Target, a pectinesterase inhibitor domain-containing protein from Cyperoideae: MCAKTTYTRVCVFSLSPYKITITNSTINLARAAVSVSLDAARSASSLVTRLSSNGVLTPSETFAVRDCVPTMGDSVMVLQKSLDTMVTLKESKLAGNWMEMDNIKTWVSAAMTDENTCMSGFTGGEIAAKRLKRKVMDAMQRTSNALALLALIGPGST

Starting design, a 76-residue minibinder: MLSDEELLEEAKRVAREYAEERIRKGKPVNSMELADLVKARFKEEIYRDPRGFEVFLAQLSEAIALARRIVRERRA

In silico complex, binder last:
């Protein structure tokens, strides 16, 4: 399953603590990937909120951090909605309900776009926001892996 | 029946209208709200061929980015 992701090492490393085997259902693996993505997005969103409130930032960093507050906030919201939807639907029902799976894929894709928007504001010369940039990169990689695994579920996977 | 290029232009039109409405109300872009609007607009086109949903996801990414850019530039 991880061999089908763009960030294969990140996929393997991030999912190994959940003791998920490749022989488990693709839905369980995708749910774990969404959960890992949400954790990363929350970590980045928490840091950007703190930097926005009491960080000492260059003018360039201030502009980038300001854009990341709403974008990372929206990413957390749509990833949370995606995970809640996966948890609420029973596994067999989720696999048979391709419209709900398409909603989940849509929301995870929106999260990826929001994270990309946050990242696009960084110029590469960050000092105080360097850790935030790394956390956003991490969230993007984990969100990309989740989307790739979700793409294996439903009619379009074949 | 709209081509992939025509669907992209329609997704951008939805994004522009959404962004202008957000600006008029003094409200930010909400990516979940916009995603739902774009998906609802092209529901039948998404499922016409095996790759339709993948194309829709690419168009959605363009739409969200465009809406956020319009709101950002209007404030600048």
């Amino acid at each position: 399953m991880c061999a089908k992701t763009t960030y294969t090492r990140v996929c393997v490393f991030s999912l190994s603590p959940y003791k998920i085997t490749i022989t488990n259902s693709t839905i369980n693996l995708a749910r774990a990937a969404v959960s890992v993505s949400l954790d990363a997005a929350r970590s980045a969103s928490s840091l950007v909120t703190r930097l926005s409130s009491n960080g000492v930032l260059t003018p360039s960093e201030t502009f980038a951090v300001r854009d990341c507050v709403p974008t990372m906030g929206d990413s957390v919201m749509v990833l949370q909605k995606s995970l809640d939807t996966m948890v609420t639907l029973k596994e067999s029902k989720l696999a048979g309900n391709w419209m709900e799976m398409d909603n989940i894929k849509t929301w995870v894709s929106a999260a990826m776009t929001d994270e990309n928007t946050c990242m696009s504001g960084f110029t590469g010369g960050e000092i105080a926001a360097k850790r935030l940039k790394r956390k956003v990169m991490d969230a993007m990689q984990r969100t990309s892996n989740a989307l790739a695994l979700l793409a294996l579920i439903g009619p379009g996977s074949t | 029946m709209l081509s992939d290029e025509e669907l992209l232009e329609e997704a951008k039109r939805v994004a522009r209208e959404y962004a202008e409405e957000r600006i008029r109300k003094g409200k930010p872009v909400n990516s979940m709200e916009l995603a739902d609007l774009v998906k609802a607009r092209f529901k039948e086109e998404i499922y016409r061929d095996p790759r339709g949903f993948e194309v829709f996801l690419a168009q959605l990414s363009e739409a969200i980015a465009l809406a956020r850019r319009i709101v950002r530039e209007r404030r600048a």

The site lay on target helices spanning Arg66 to Lys81 and Met99 to Ser120. It mixed acidic residues (Asp67, Asp74, Asp102, Asp114) with small side chains (Thr106, Ala110, Thr113) and the hydrophobic Val78 and Trp107. The binder faced it with helices 2 and 3. All structures and effects on binding were computed, so they are plausible estimates rather than measurements. Each mutant was compared with its parent, the best design up to that point.

## Mutant 1: F53W

Binder Phe53, on helix 3, rested against target Asp102 and Lys105. With F53W applied, binding was predicted to stay about the same. Tryptophan touched the same residues, suggesting that the larger ring fitted but added little. The parent was kept.

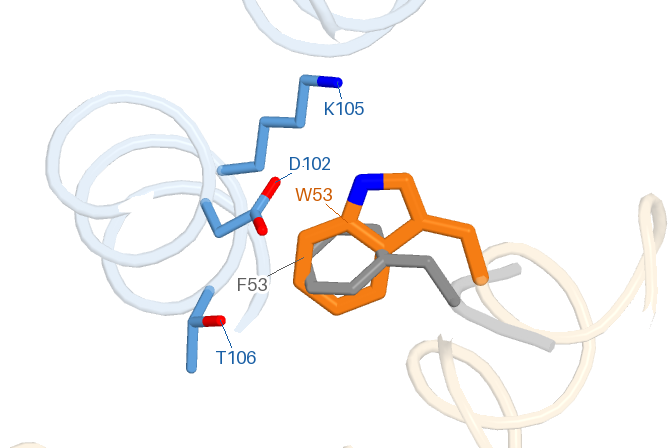
F53W near target Asp102, Lys105 and Thr106, with the old side chain gray, the new one orange and target residues blue. These views use one predicted model apiece and draw its polar contacts as dashes; a bond that most other predictions lack is treated as absent in the text.

## Mutant 2: K39F/F53R

Binder Lys39, on helix 2, lay against target Asp102 and Thr106 and hydrogen-bonded to Asn103, while Phe53 shared the Asp102 contact. In this mutant, the predicted interaction was greatly weakened. No reliable binding pose emerged, so neither mutation could be singled out, and both were dropped.

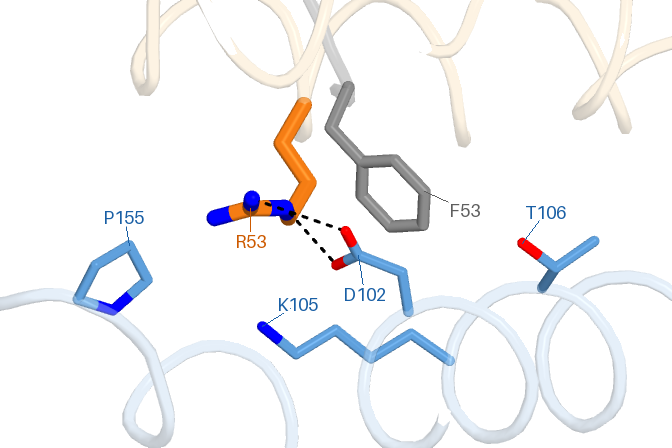
F53R near target Asp102, Lys105 and Thr106.

## Mutant 3: S31Y

Binder Ser31, on helix 2, hydrogen-bonded to target Asp114 and, through its backbone, to Asp74. Against the parent, S31Y ranked far lower for predicted binding and was discarded. Its placement was uncertain, but a bulky ring probably could not fit where serine approached the two aspartates.

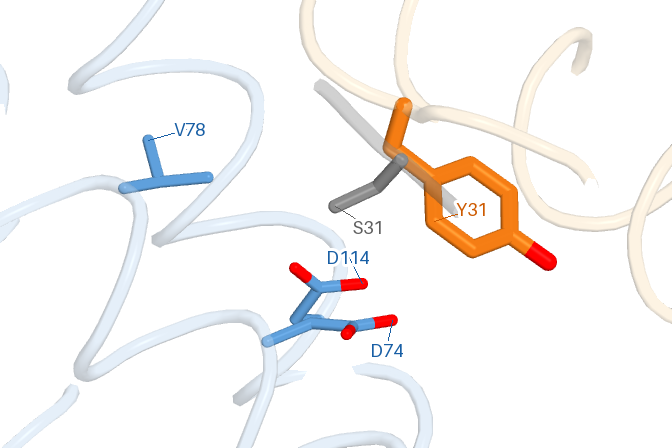
S31Y near target Asp74, Val78 and Asp114.

## Mutant 4: A35Q/K39R/F53Y

Binder Ala35, on helix 2, grazed target Thr106 and Ala110, while Lys39 and Phe53 met the patch around target Asp102. With these mutations, binding was expected to weaken sharply, and the parent stood. No dependable complex was modelled. Keeping a positive charge at position 39 was not enough in this combination, though crowding by glutamine may also have mattered.

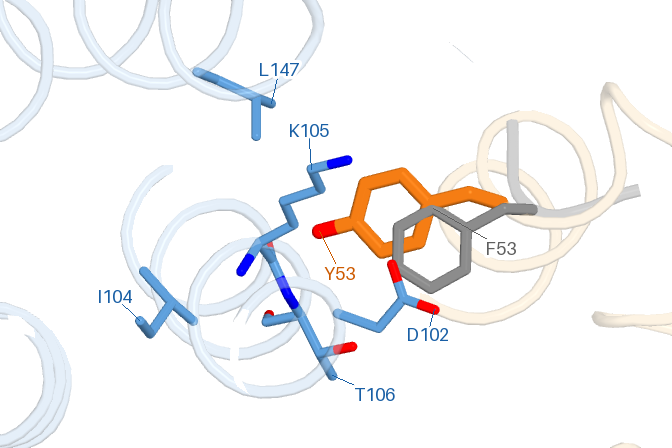
F53Y, laid onto the parent's pose, near target Asp102, Lys105 and Thr106.

## Mutant 5: D36Y/F53Y/R72S

Binder Asp36, on helix 2, hydrogen-bonded to target Trp107. On helix 3, Phe53 touched target Asp102 and Lys105, and Arg72 formed a salt bridge with target Asp67. In this mutant, the modelled interaction was much weaker, so the parent stayed.

Tyr53 added hydrogen bonds to target Asp102 and Thr106. However, Tyr36 only leaned on Trp107, Ser72 scarcely reached Asp67, and binder Lys39 lost its packing against Thr106. The lost interactions may have outweighed the new ones.

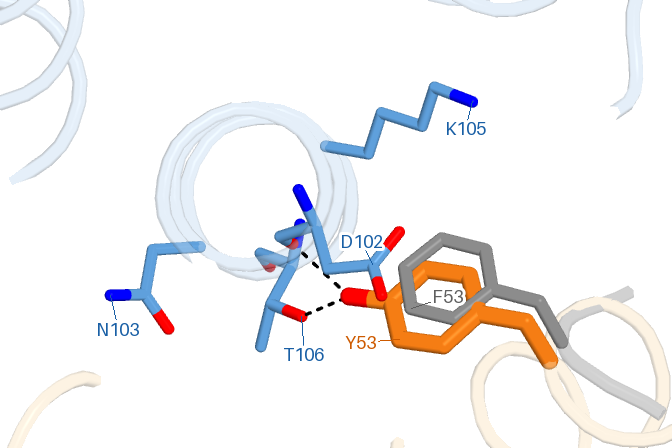
F53Y near target Asp102, Asn103, Lys105 and Thr106.

## Mutant 6: K39I

Binder Lys39, which contacted target Asp102, Asn103 and Thr106, was changed alone. K39I ranked far below the parent for predicted binding and was dropped. It had no trustworthy pose. A branched hydrocarbon presumably could not replace lysine's reach, its hydrogen bond to Asn103 or its charge near Asp102.

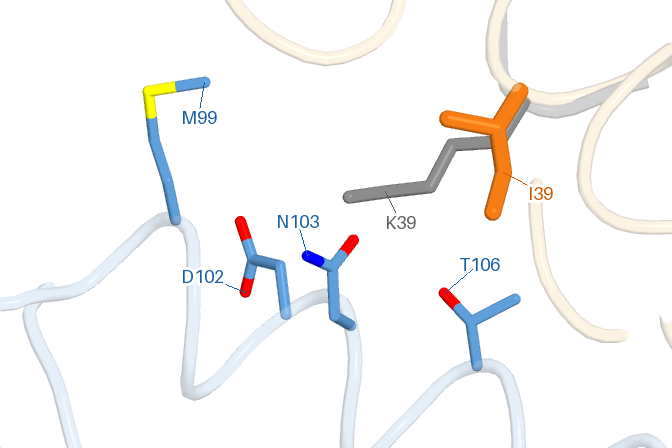
K39I, laid onto the parent's pose, near target Asp102, Asn103 and Thr106.

## Mutant 7: K39T/F53L/R68I

Binder Lys39 and Phe53 flanked target Asp102. Arg68, on helix 3, touched target Thr71 and formed salt bridges with Asp74 and Asp114. With all three replaced, predicted binding fell steeply, and the parent was retained. The binder could not be placed reliably. Removing two positive charges facing an acidic surface was a plausible cause.

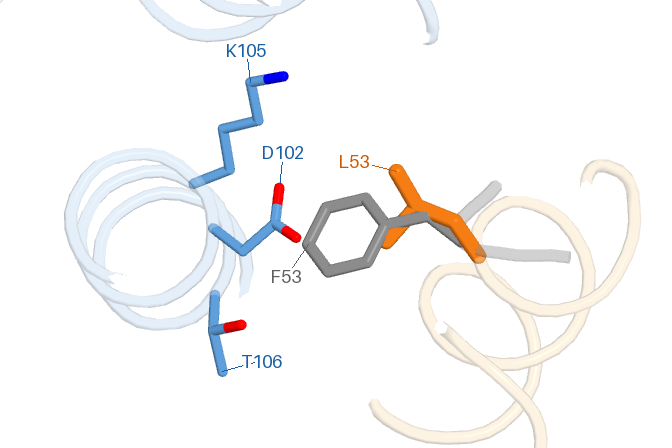
F53L, laid onto the parent's pose, near target Asp102, Lys105 and Thr106.

## Mutant 8: V38L

Binder Val38, on helix 2, made no consistent contact with the target. In the V38L mutant, the predicted interaction was strengthened, and it became the parent. Leucine made no steady contact either, but binder Leu60 now rested on target Thr106. The larger side chain may have adjusted packing between the binder's helices.

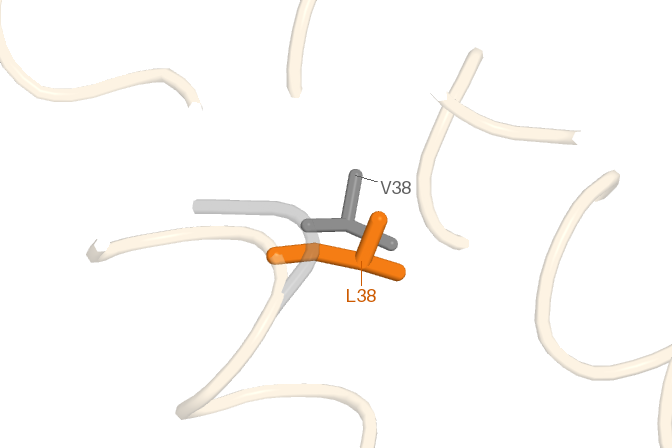
V38L, with no target residue close enough to be drawn.

## Mutant 9: L60K/S61P/R72E

Along binder helix 3, Leu60 touched target Thr106, Ser61 hydrogen-bonded to target Thr113, and Arg72 paired with target Asp67. Against the new parent, this mutant ranked far lower for predicted binding and was set aside. No convincing pose was found. Proline could have disrupted the helix, glutamate could have repelled Asp67, and lysine put a charge at a packing position.

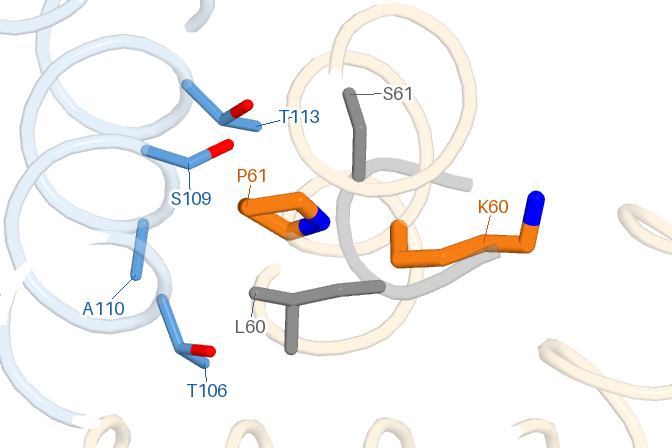
L60K/S61P near target Thr106, Ser109, Ala110 and Thr113.

## Mutant 10: K39Y/L60S/R68N

Binder Lys39 and Leu60 both met target Thr106, with Lys39 also bonding to Asn103, while Arg68 bridged target Asp74 and Asp114. With these mutations, binding was predicted to weaken greatly, leaving the parent in place. The complex was poorly defined. Lost positive charge and lost hydrophobic packing may both have contributed.

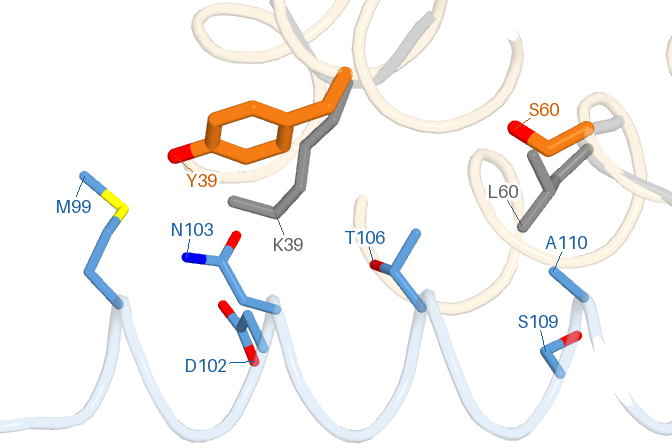
K39Y/L60S, laid onto the parent's pose, near target Asp102, Asn103 and Thr106.

## Mutant 11: M32T

Binder Met32, on helix 2, lay across target Met77, Val78 and Lys81. In the M32T mutant, the computed interaction was much weaker, and the mutation was dropped. Threonine kept only the Val78 contact. A new salt bridge from binder Asp36 to target Lys81 apparently could not make up for methionine's long nonpolar side chain.

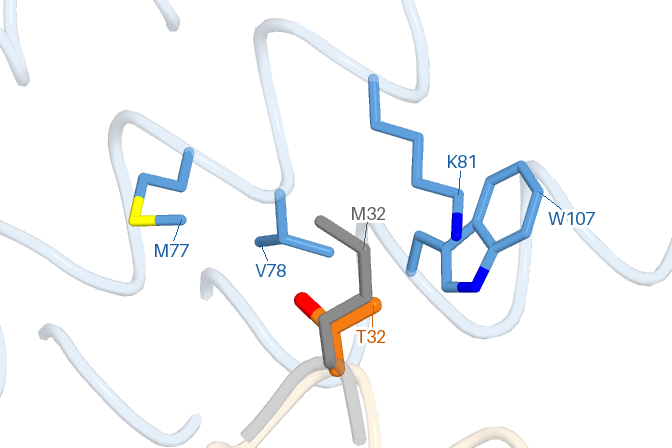
M32T near target Met77, Val78, Lys81 and Trp107.

## Mutant 12: E44P/S61A/R68W

Binder Glu44, on helix 2, had no lasting target contact. Ser61 bonded to target Thr113, and Arg68 paired with target Asp74 and Asp114. This mutant ranked above the parent for predicted binding, and all three mutations were carried forward.

Trp68 spread over target Pro70, Thr71, Asp74 and Thr117 and hydrogen-bonded to Asp114. Ala61 only brushed Thr113, and Pro44 stayed off the interface. Elsewhere, binder Ser31 gained a hydrogen bond to target Asp74, Met32 reached target Trp107, and Arg72 settled against target Asp67, while Tyr47 lost its hold on target Asp102. The broad indole ring seemed a likely contributor, but its effect was not isolated.

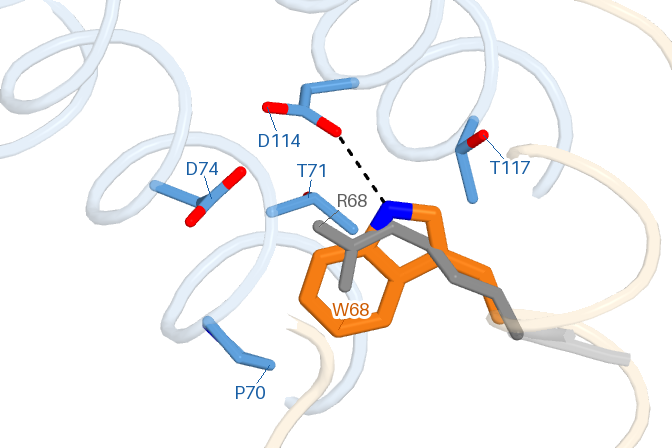
R68W near target Pro70, Thr71, Asp74, Asp114 and Thr117.

## Mutant 13: N30L/R48T

Binder Asn30, in a loop, skimmed target Asp74 and Met77, and Arg48, on helix 2, skimmed target Trp98. With N30L/R48T applied, binding was expected to remain about level, and the parent was kept. Leu30 packed against Met77, while Thr48 had no stable contact. Either both positions mattered little or their effects cancelled.

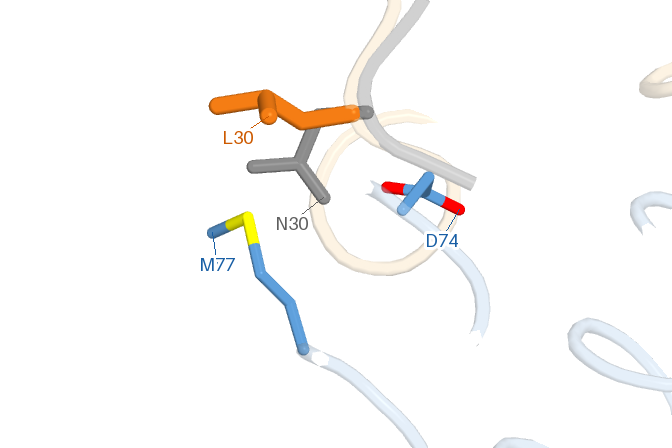
N30L near target Asp74 and Met77.

## Mutant 14: D4P/Q59A

Neither binder Asp4, on helix 1, nor Gln59, on helix 3, touched the target consistently. In this mutant, the predicted interaction was strengthened, and it became the parent. The new residues also stayed off the interface, although binder Tyr47 regained its hydrogen bond to target Asp102. Direct contacts did not explain the gain, which might have reflected a small shift in the binder's fold.

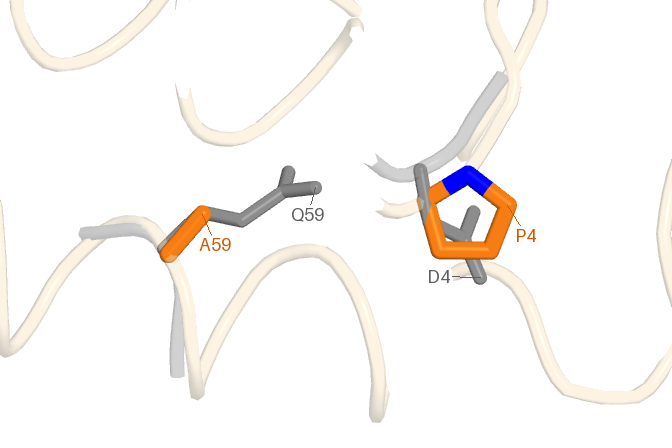
D4P/Q59A, with no target residue close enough to be drawn.

## Mutant 15: W68K

Binder Trp68 covered target Pro70, Thr71, Asp74 and Thr117 and bonded to Asp114. Against the parent, W68K ranked far lower for predicted binding and was discarded. Lysine formed salt bridges with both aspartates and still touched Thr117, but lost Pro70 and Thr71. This suggested that broad coverage was worth more here than charge pairing.

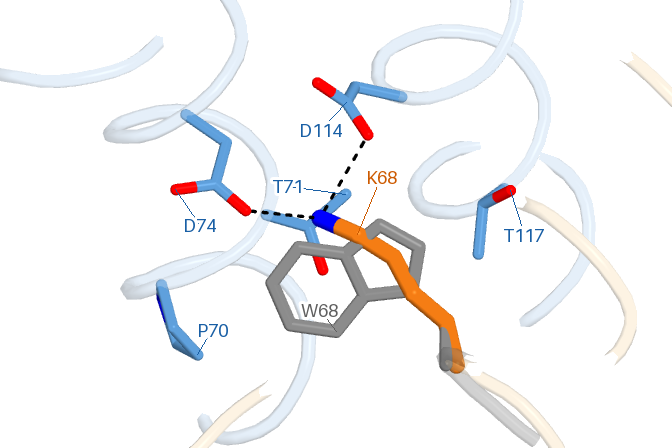
W68K near target Pro70, Thr71, Asp74, Asp114 and Thr117.

## Mutant 16: P28L/S31M/F56N

Binder Pro28, in a loop, grazed target Pro70. Ser31 bonded to target Asp74 and Asp114, and Phe56, on helix 3, rested on target Thr106. With these mutations, predicted binding dropped sharply, and the parent remained. No pose was well supported. As with S31Y, crowding at position 31 was plausible, though the other mutations could have shared the blame.

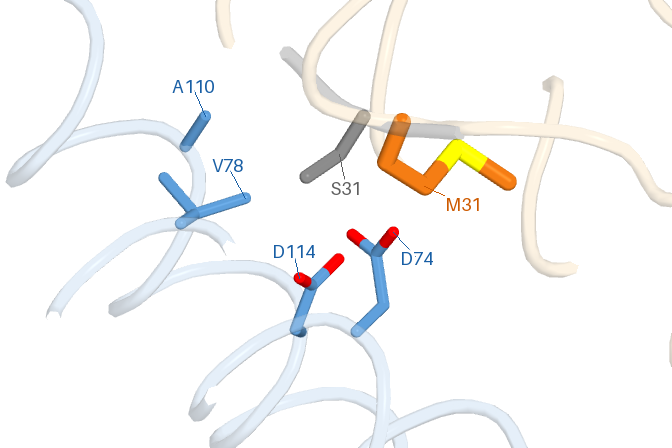
S31M, laid onto the parent's pose, near target Asp74, Val78, Ala110 and Asp114.

## Mutant 17: I64V/A65L

On binder helix 3, Ile64 sat against target Ala110 and Thr113, and Ala65 lightly touched target Thr113 and Thr117. In this mutant, the predicted interaction was roughly preserved, and the parent was kept. Val64 lost the Ala110 contact and Leu65 gained no firm one, suggesting some tolerance for nonpolar side chains of different sizes.

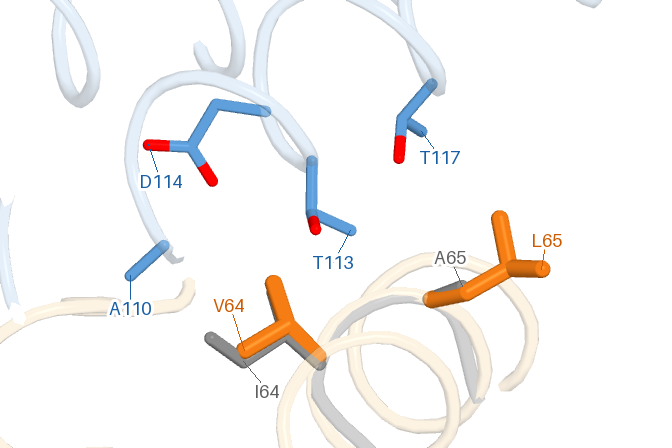
I64V/A65L near target Ala110, Thr113, Asp114 and Thr117.

## Final design

The best design carried D4P/V38L/E44P/Q59A/S61A/R68W. It ranked far above the start for predicted binding, with a confidently modelled interface.

Final sequence: MLSPEELLEEAKRVAREYAEERIRKGKPVNSMELADLLKARFKPEIYRDPRGFEVFLAALAEAIALAWRIVRERRA

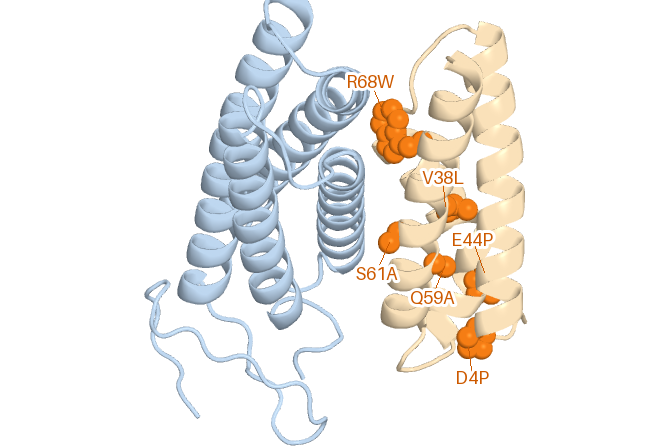
The final complex, with the target pale blue, the binder pale orange and side chains that differ from the start as orange spheres.

## What the target wanted

The predictions favored tryptophan at binder position 68, covering target Pro70, Thr71 and Thr117 while hydrogen-bonding to Asp114. They also favored a small polar serine at 31 beside target Asp74 and Asp114, a long nonpolar methionine at 32 against target Val78, Lys81 and Trp107, and lysine at 39 reaching target Asn103. A single substitution at each of these positions was very costly.

Supporting contacts, less cleanly tested, came from binder Tyr47, Phe53 and Phe56 around target Asp102 to Thr106, Asp36 at target Trp107, Ile64 at target Thr113, and Arg72 and Arg75 at target Asp67. Away from the interface, the predictions favored Leu38 and the Pro4/Ala59 pair.

They argued against bulk at 31, a short polar residue at 32, replacing Lys39, and trading Trp68 for lysine. Even on this acidic surface, new salt bridges did not appear to repay lost packing.